Client: The target is a PqqD family protein from Cystobacter: MSSQWRYTKTPDLRLRPLKEHGYLLVFTPSRPRLHWLNLNAWLIFELCDGKTEEQLRQAYVAAVSRKLSPEEAWSQLQAGLAQLERIDVVRKSEAKEVYI

The starting antibody Fv is: VH: QVQLVQSGAEVKKPGASVKVSCKASGYTFTYQFMHWVRQAPGQGLEWMGTIDPDSGGTNYAQKFQGRVSMTRDTSTSTVYMELSSLRYEDTAVYYCARTDAPSRTSFVREYPHYLEYWGQGTLVTVSS VL: QSVLTQPASVSGSPGQSITISCTGTSSDVGDYGYVSWYQQHPGKAPKLMIYEVSKRPSGVSSRFSGSKSGNTASLTISGLQAEDEADYYCFSFAFDSDDVFGGGTKLTVL

Where do they meet?

Consultant: Mainly along target strands bearing R14, R16, L25, F27, R33, L34 and W36, extending to loop residues H21 and N38 and helical Q83. All structures and binding outcomes here are computed, not measured. HC and LC mark the binder's heavy and light chains, each numbered sequentially; unprefixed residues are the target's.

Client: HC T58 hydrogen-bonds to H21, LC Y34 to L34's backbone, and LC S97 to R16. Briefly, how do HC T58K, LC Y34V and LC S97G change binding?

Consultant: They erode predicted binding. Lysine and glycine keep backbone bonds, but valine only grazes P32, and LC D31 loses its R14 salt bridge. Those light-chain losses may be responsible.

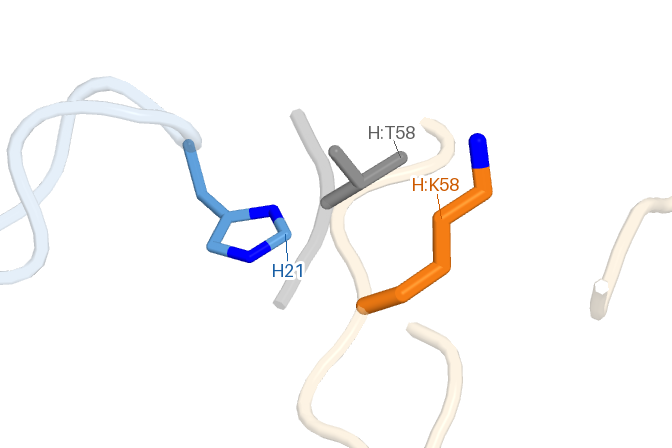
HC T58K beside H21, with the old side chain gray, the new orange and the target blue. Here and below, any dashes link polar atoms that lie close in one sampled model; the text counts only contacts that most of the models share.

Client: HC R109 and HC Y111 pair backbones with W36 and L34 respectively, and the tyrosine rests against L25, L34 and W36. Do HC R109P and HC Y111A leave binding unchanged?

Consultant: No, predicted binding drops sharply. No reliable pose emerges; removing the ring plausibly uncovers that hydrophobic patch.

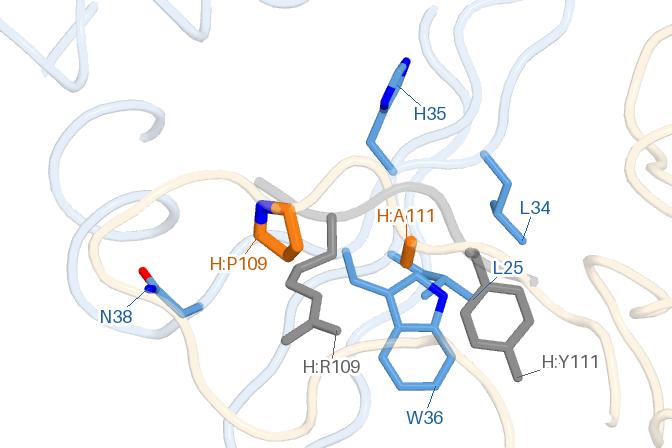
HC Y111A and HC R109P near L25, L34 and W36.

Client: HC T58 bonds to H21, LC Y32 bonds to R14, and LC F93 touches L25 and L34. True or false: a mutant with HC T58N, LC Y32F and LC F93L roughly matches the running best?

Consultant: True, as modelled. Asparagine holds H21, phenylalanine retains F27 packing, and leucine reaches L34, so the hydroxyl bond to R14 looks dispensable.

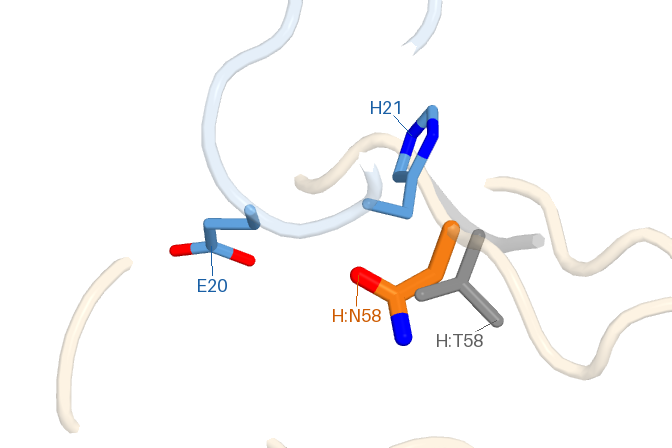
HC T58N beside E20 and H21.

Client: HC V108 nestles against H35, L37 and I87; HC Y111 and LC F93 share L25 and L34. How do HC V108I, HC Y111F and LC F93D change affinity?

Consultant: They are predicted to lower it greatly, leaving no trustworthy pose. Burying aspartate against leucines is my suspect, though no swap is isolated.

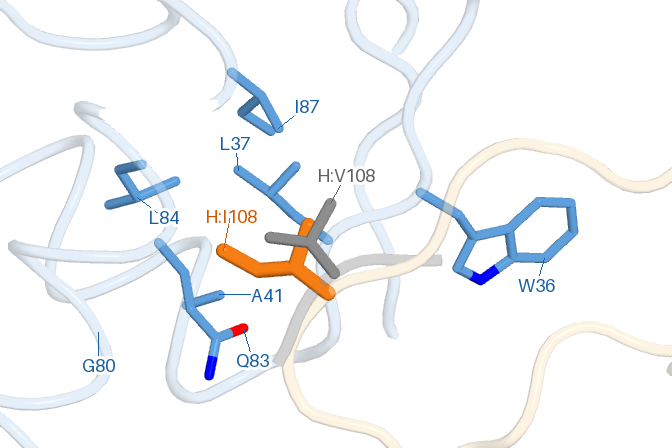
HC V108I among L37, Q83, L84 and I87.

Client: HC F33 leans on W36, HC D52 grazes Y23, and HC T105 bonds to Q83. What do HC F33W, HC D52Y and HC T105V do?

Consultant: They severely erode predicted binding. The pose is uncertain, but the bulkier aromatics may crowd W36 and Y23.

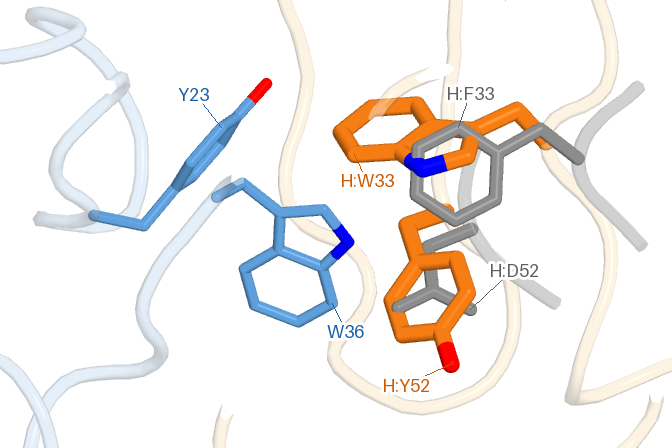
HC F33W and HC D52Y near Y23 and W36.

Client: LC Y32 contacts R14 and F27; LC F95 spans R14 to R16, L25, F27 and L34. Is binding unchanged with LC Y32G and LC F95M?

Consultant: No, computed binding falls steeply. Glycine scarcely reaches F27, and methionine misses F27 and L34. Stripping both rings from F27 is probably costly.

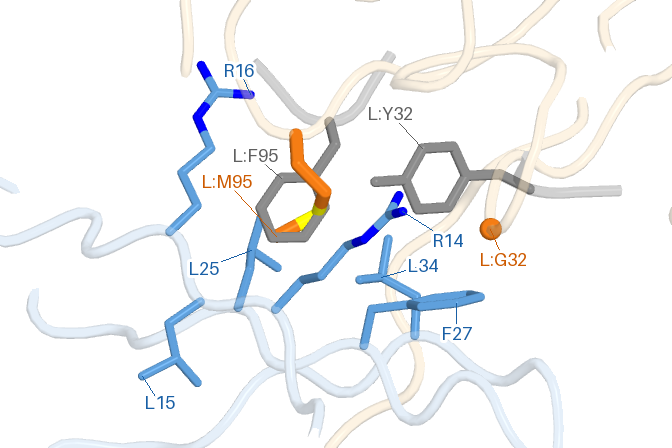
LC F95M and LC Y32G around R14, R16 and F27.

Client: HC D52 skims Y23, LC D96 skims R16, and HC V108 contacts H35, L37 and I87. Claim: HC D52L, HC V108L and LC D96Q together leave binding about equal.

Consultant: False; the mutant is predicted to bind worse. HC L52 gains W36, HC L108 trades H35 for Q83 and L84, and glutamine still skims R16. Neighboring hydrogen bonds to Y23 and Q83 vanish, perhaps outweighing the added packing.

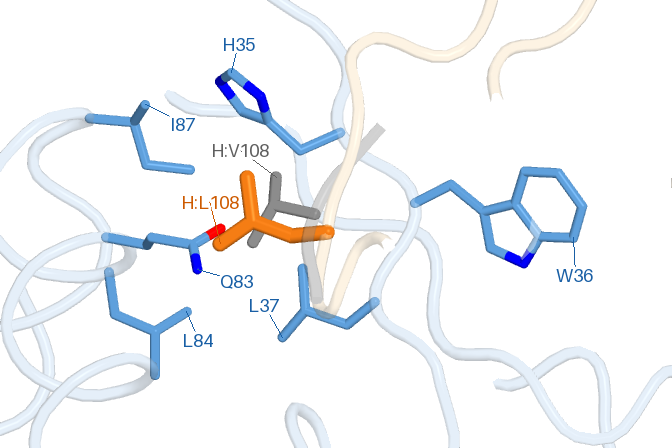
HC V108L among H35, L37, L84 and I87.

Client: HC G57 brushes Y23 and W36, while HC Y111 and LC Y34 both grip L34. How do HC G57S, HC Y111I and LC Y34S affect affinity?

Consultant: Expected affinity is far lower, with no dependable pose. Losing both tyrosines around L34 is a likely cause.

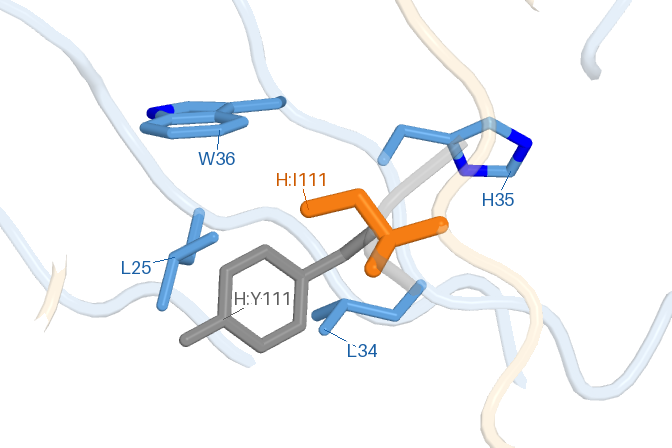
HC Y111I against L25, L34 and W36.

Client: HC S106 bonds to N38 and Q83, HC V108 sits against L37 and I87, and LC F95 covers the strands around R16. Explain the effect of HC S106T, HC V108E and LC F95Y.

Consultant: They greatly weaken predicted binding. No convincing pose forms, possibly because glutamate puts charge into a hydrophobic pocket.

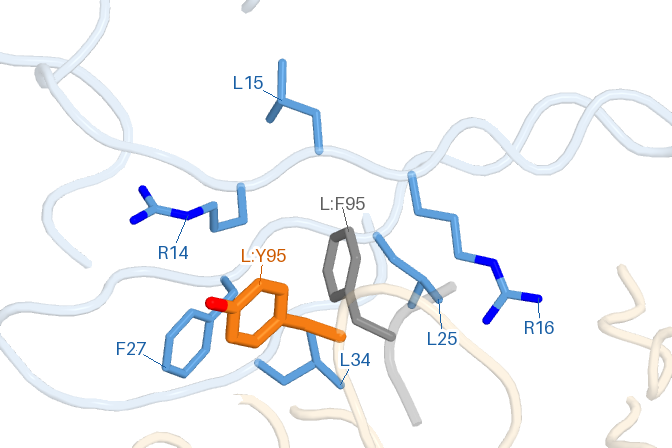
LC F95Y near R14, R16, L25 and F27.

Client: HC D52 grazes Y23; HC F107 pairs backbones with N38 and contacts N40, A41, Q76, A79, G80 and Q83. Do HC D52S and HC F107V leave binding unchanged?

Consultant: No, modelled binding goes down. Serine makes no lasting contact. Valine keeps N38 and A41 but loses the packing from Q76 to Q83, apparently without enough compensation.

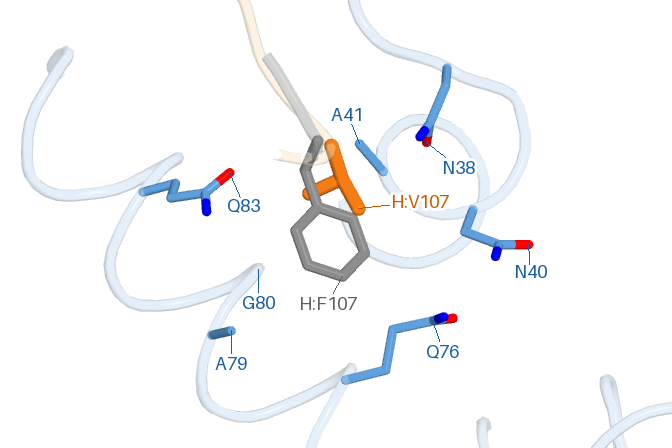
HC F107V near N38, A41, G80 and Q83.

Client: HC G57 lightly touches Y23 and W36, LC Y34 holds L34, and LC D96 skims R16. True or false: the HC G57V, LC Y34I, LC D96I mutant binds like the running best?

Consultant: False; it is predicted to bind far worse. Without a credible pose, I can only suspect crowding at the glycine site or the missing ring.

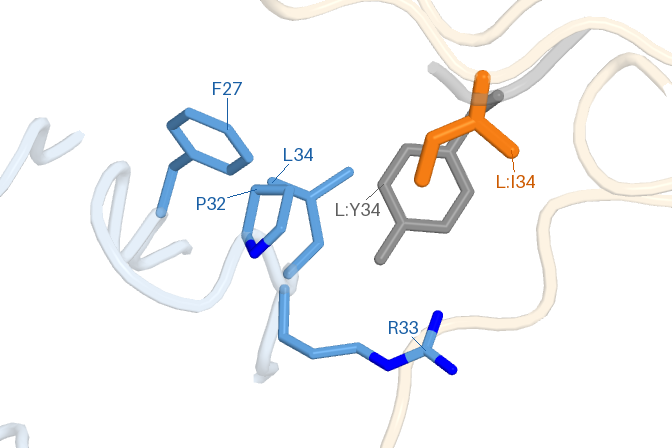
LC Y34I, overlaid on the earlier design's pose, near F27, P32 and L34.

Client: HC Y111 and LC F95 both touch L25 and L34. How do HC Y111E and LC F95Y change affinity?

Consultant: Computed affinity plunges, and the pose is unresolved. Glutamate probably suits those leucines poorly, though LC F95Y may contribute.

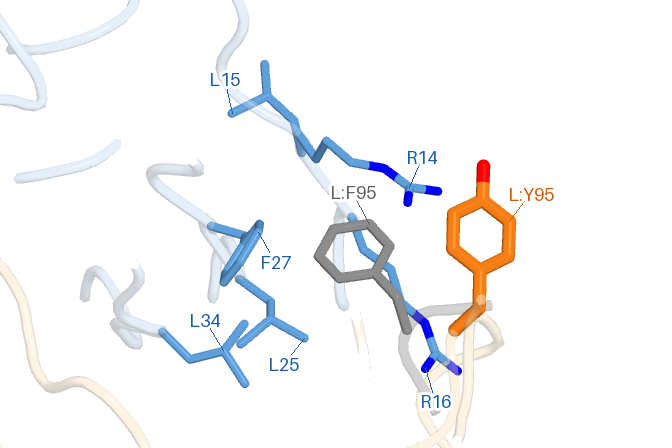
LC F95Y, overlaid on the earlier design's pose, near R16, L25 and L34.

Client: HC S55 bonds to Y23, HC R109 to W36, and LC Y34 to L34. What do HC S55E, HC R109P and LC Y34L do to binding?

Consultant: They erode it in the predictions. Glutamate adds an N38 bond, proline keeps the W36 pairing, and leucine touches L34 without bonding. HC S106 and HC F107 lose backbone bonds to N38, suggesting the loop shifts.

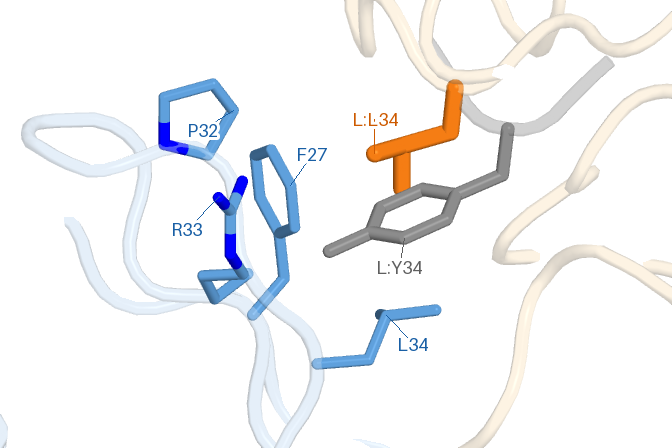
LC Y34L near F27, P32, R33 and L34.

Client: HC F107 reaches from N38 to Q83's helix, and LC F95 covers R14 to R16, L25, F27 and L34. Do HC F107D and LC F95L leave binding unchanged?

Consultant: No, predicted binding goes up, making this the running best. Aspartate keeps the backbone pairing and adds hydrogen bonds to N38 and N40; leucine retains only R14 and R16. Satisfying those amides may repay the lost packing, though neither swap is tested alone.

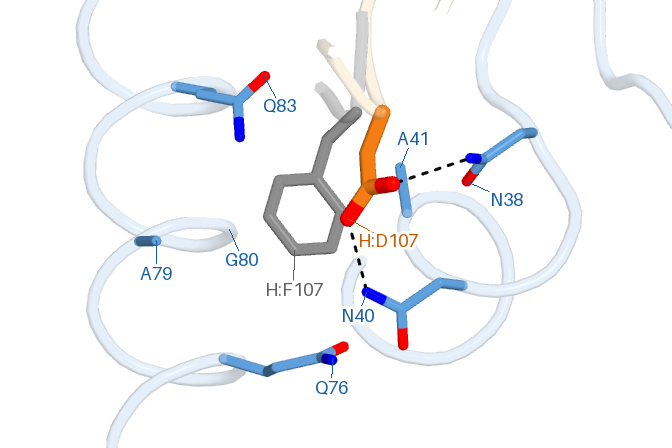
HC F107D near N38, N40, A41 and Q83.

Client: Now HC G57 grazes H21, and HC R109 pairs with and rests on W36. Claim: adding HC G57H and HC R109D makes little difference.

Consultant: False; modelled binding is far worse. Histidine meets E20 and H21, while aspartate keeps the backbone bond but loses W36 packing, and HC V108 leaves Q83. These modest changes hardly explain the drop.

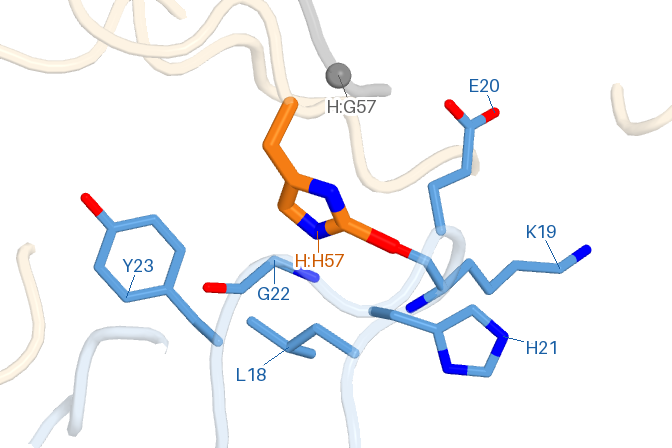
HC G57H beside E20, H21 and Y23.

Client: HC Y111 covers L25 and L34 to W36, LC E52 forms a salt bridge with R33, and LC S97 bonds to R16. How do HC Y111R, LC E52R and LC S97Y change affinity?

Consultant: Predicted affinity is much lower. The R16 bond survives, but HC R111 loses H35 and W36, and LC R52 faces R33. Lost packing and charge repulsion probably combine.

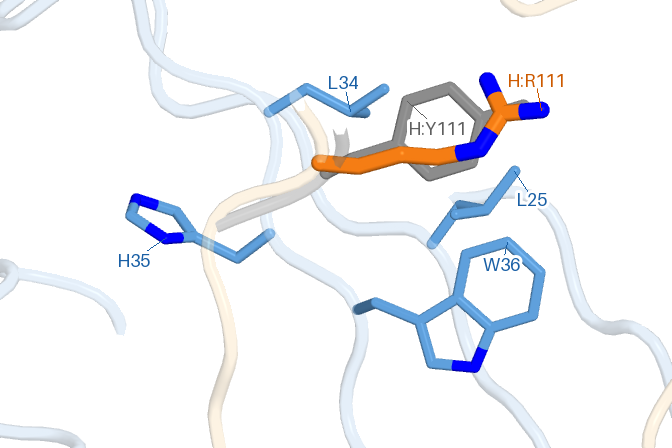
HC Y111R near L25, L34, H35 and W36.

Client: In the running best, HC T58 only brushes H21, HC T105 lacks steady contact, and LC Y34 touches R33 and bonds to L34. Explain how HC T58K, HC T105D and LC Y34F change binding.

Consultant: They boost predicted binding and are carried forward. Lysine rests on H21 with a backbone bond, aspartate touches Q83 and forms a salt bridge with R86, and phenylalanine lies against F27, P32, R33 and L34. The charge pair and broader ring packing plausibly help, but credit cannot be divided.

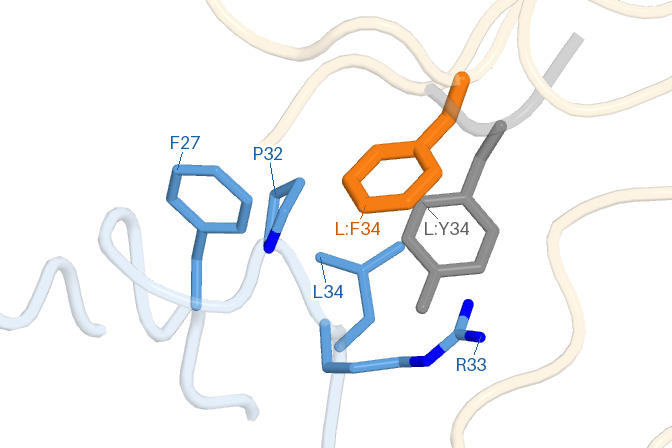
LC Y34F among F27, P32, R33 and L34.

Client: Which design is best overall?

Consultant: That one, carrying HC T58K, HC T105D, HC F107D, LC Y34F and LC F95L. It is predicted to bind far better than the start, with a confidently modelled interface: VH: QVQLVQSGAEVKKPGASVKVSCKASGYTFTYQFMHWVRQAPGQGLEWMGTIDPDSGGKNYAQKFQGRVSMTRDTSTSTVYMELSSLRYEDTAVYYCARTDAPSRDSDVREYPHYLEYWGQGTLVTVSS VL: QSVLTQPASVSGSPGQSITISCTGTSSDVGDYGFVSWYQQHPGKAPKLMIYEVSKRPSGVSSRFSGSKSGNTASLTISGLQAEDEADYYCFSFALDSDDVFGGGTKLTVL

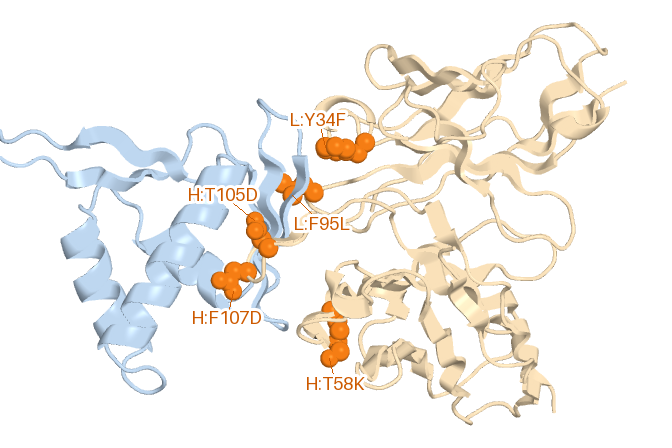
The final complex, with the target pale blue, the binder pale orange and the changed side chains as orange spheres.

Client: What does this target want from a binder?

Consultant: The predictions favor a heavy-chain CDR3 whose backbone pairs with L34, W36 and N38, with tyrosine at HC 111 over the hydrophobic strand face and compact valine at HC 108 against L37 and I87. They favor aromatic rings at LC 32 and LC 34 around F27, apparently without needing hydroxyls, while leucine can serve at LC 93 or LC 95.

Around that core, they favor acids with partners: HC D105 with R86, HC D107 with N38 and N40, HC E110 and LC E52 with R33, and LC D31 with R14. They disfavor charge in the hydrophobic patches, positive charge at LC 52, and replacing HC G57 or HC Y111. Because the swaps come in groups, each preference remains an inference.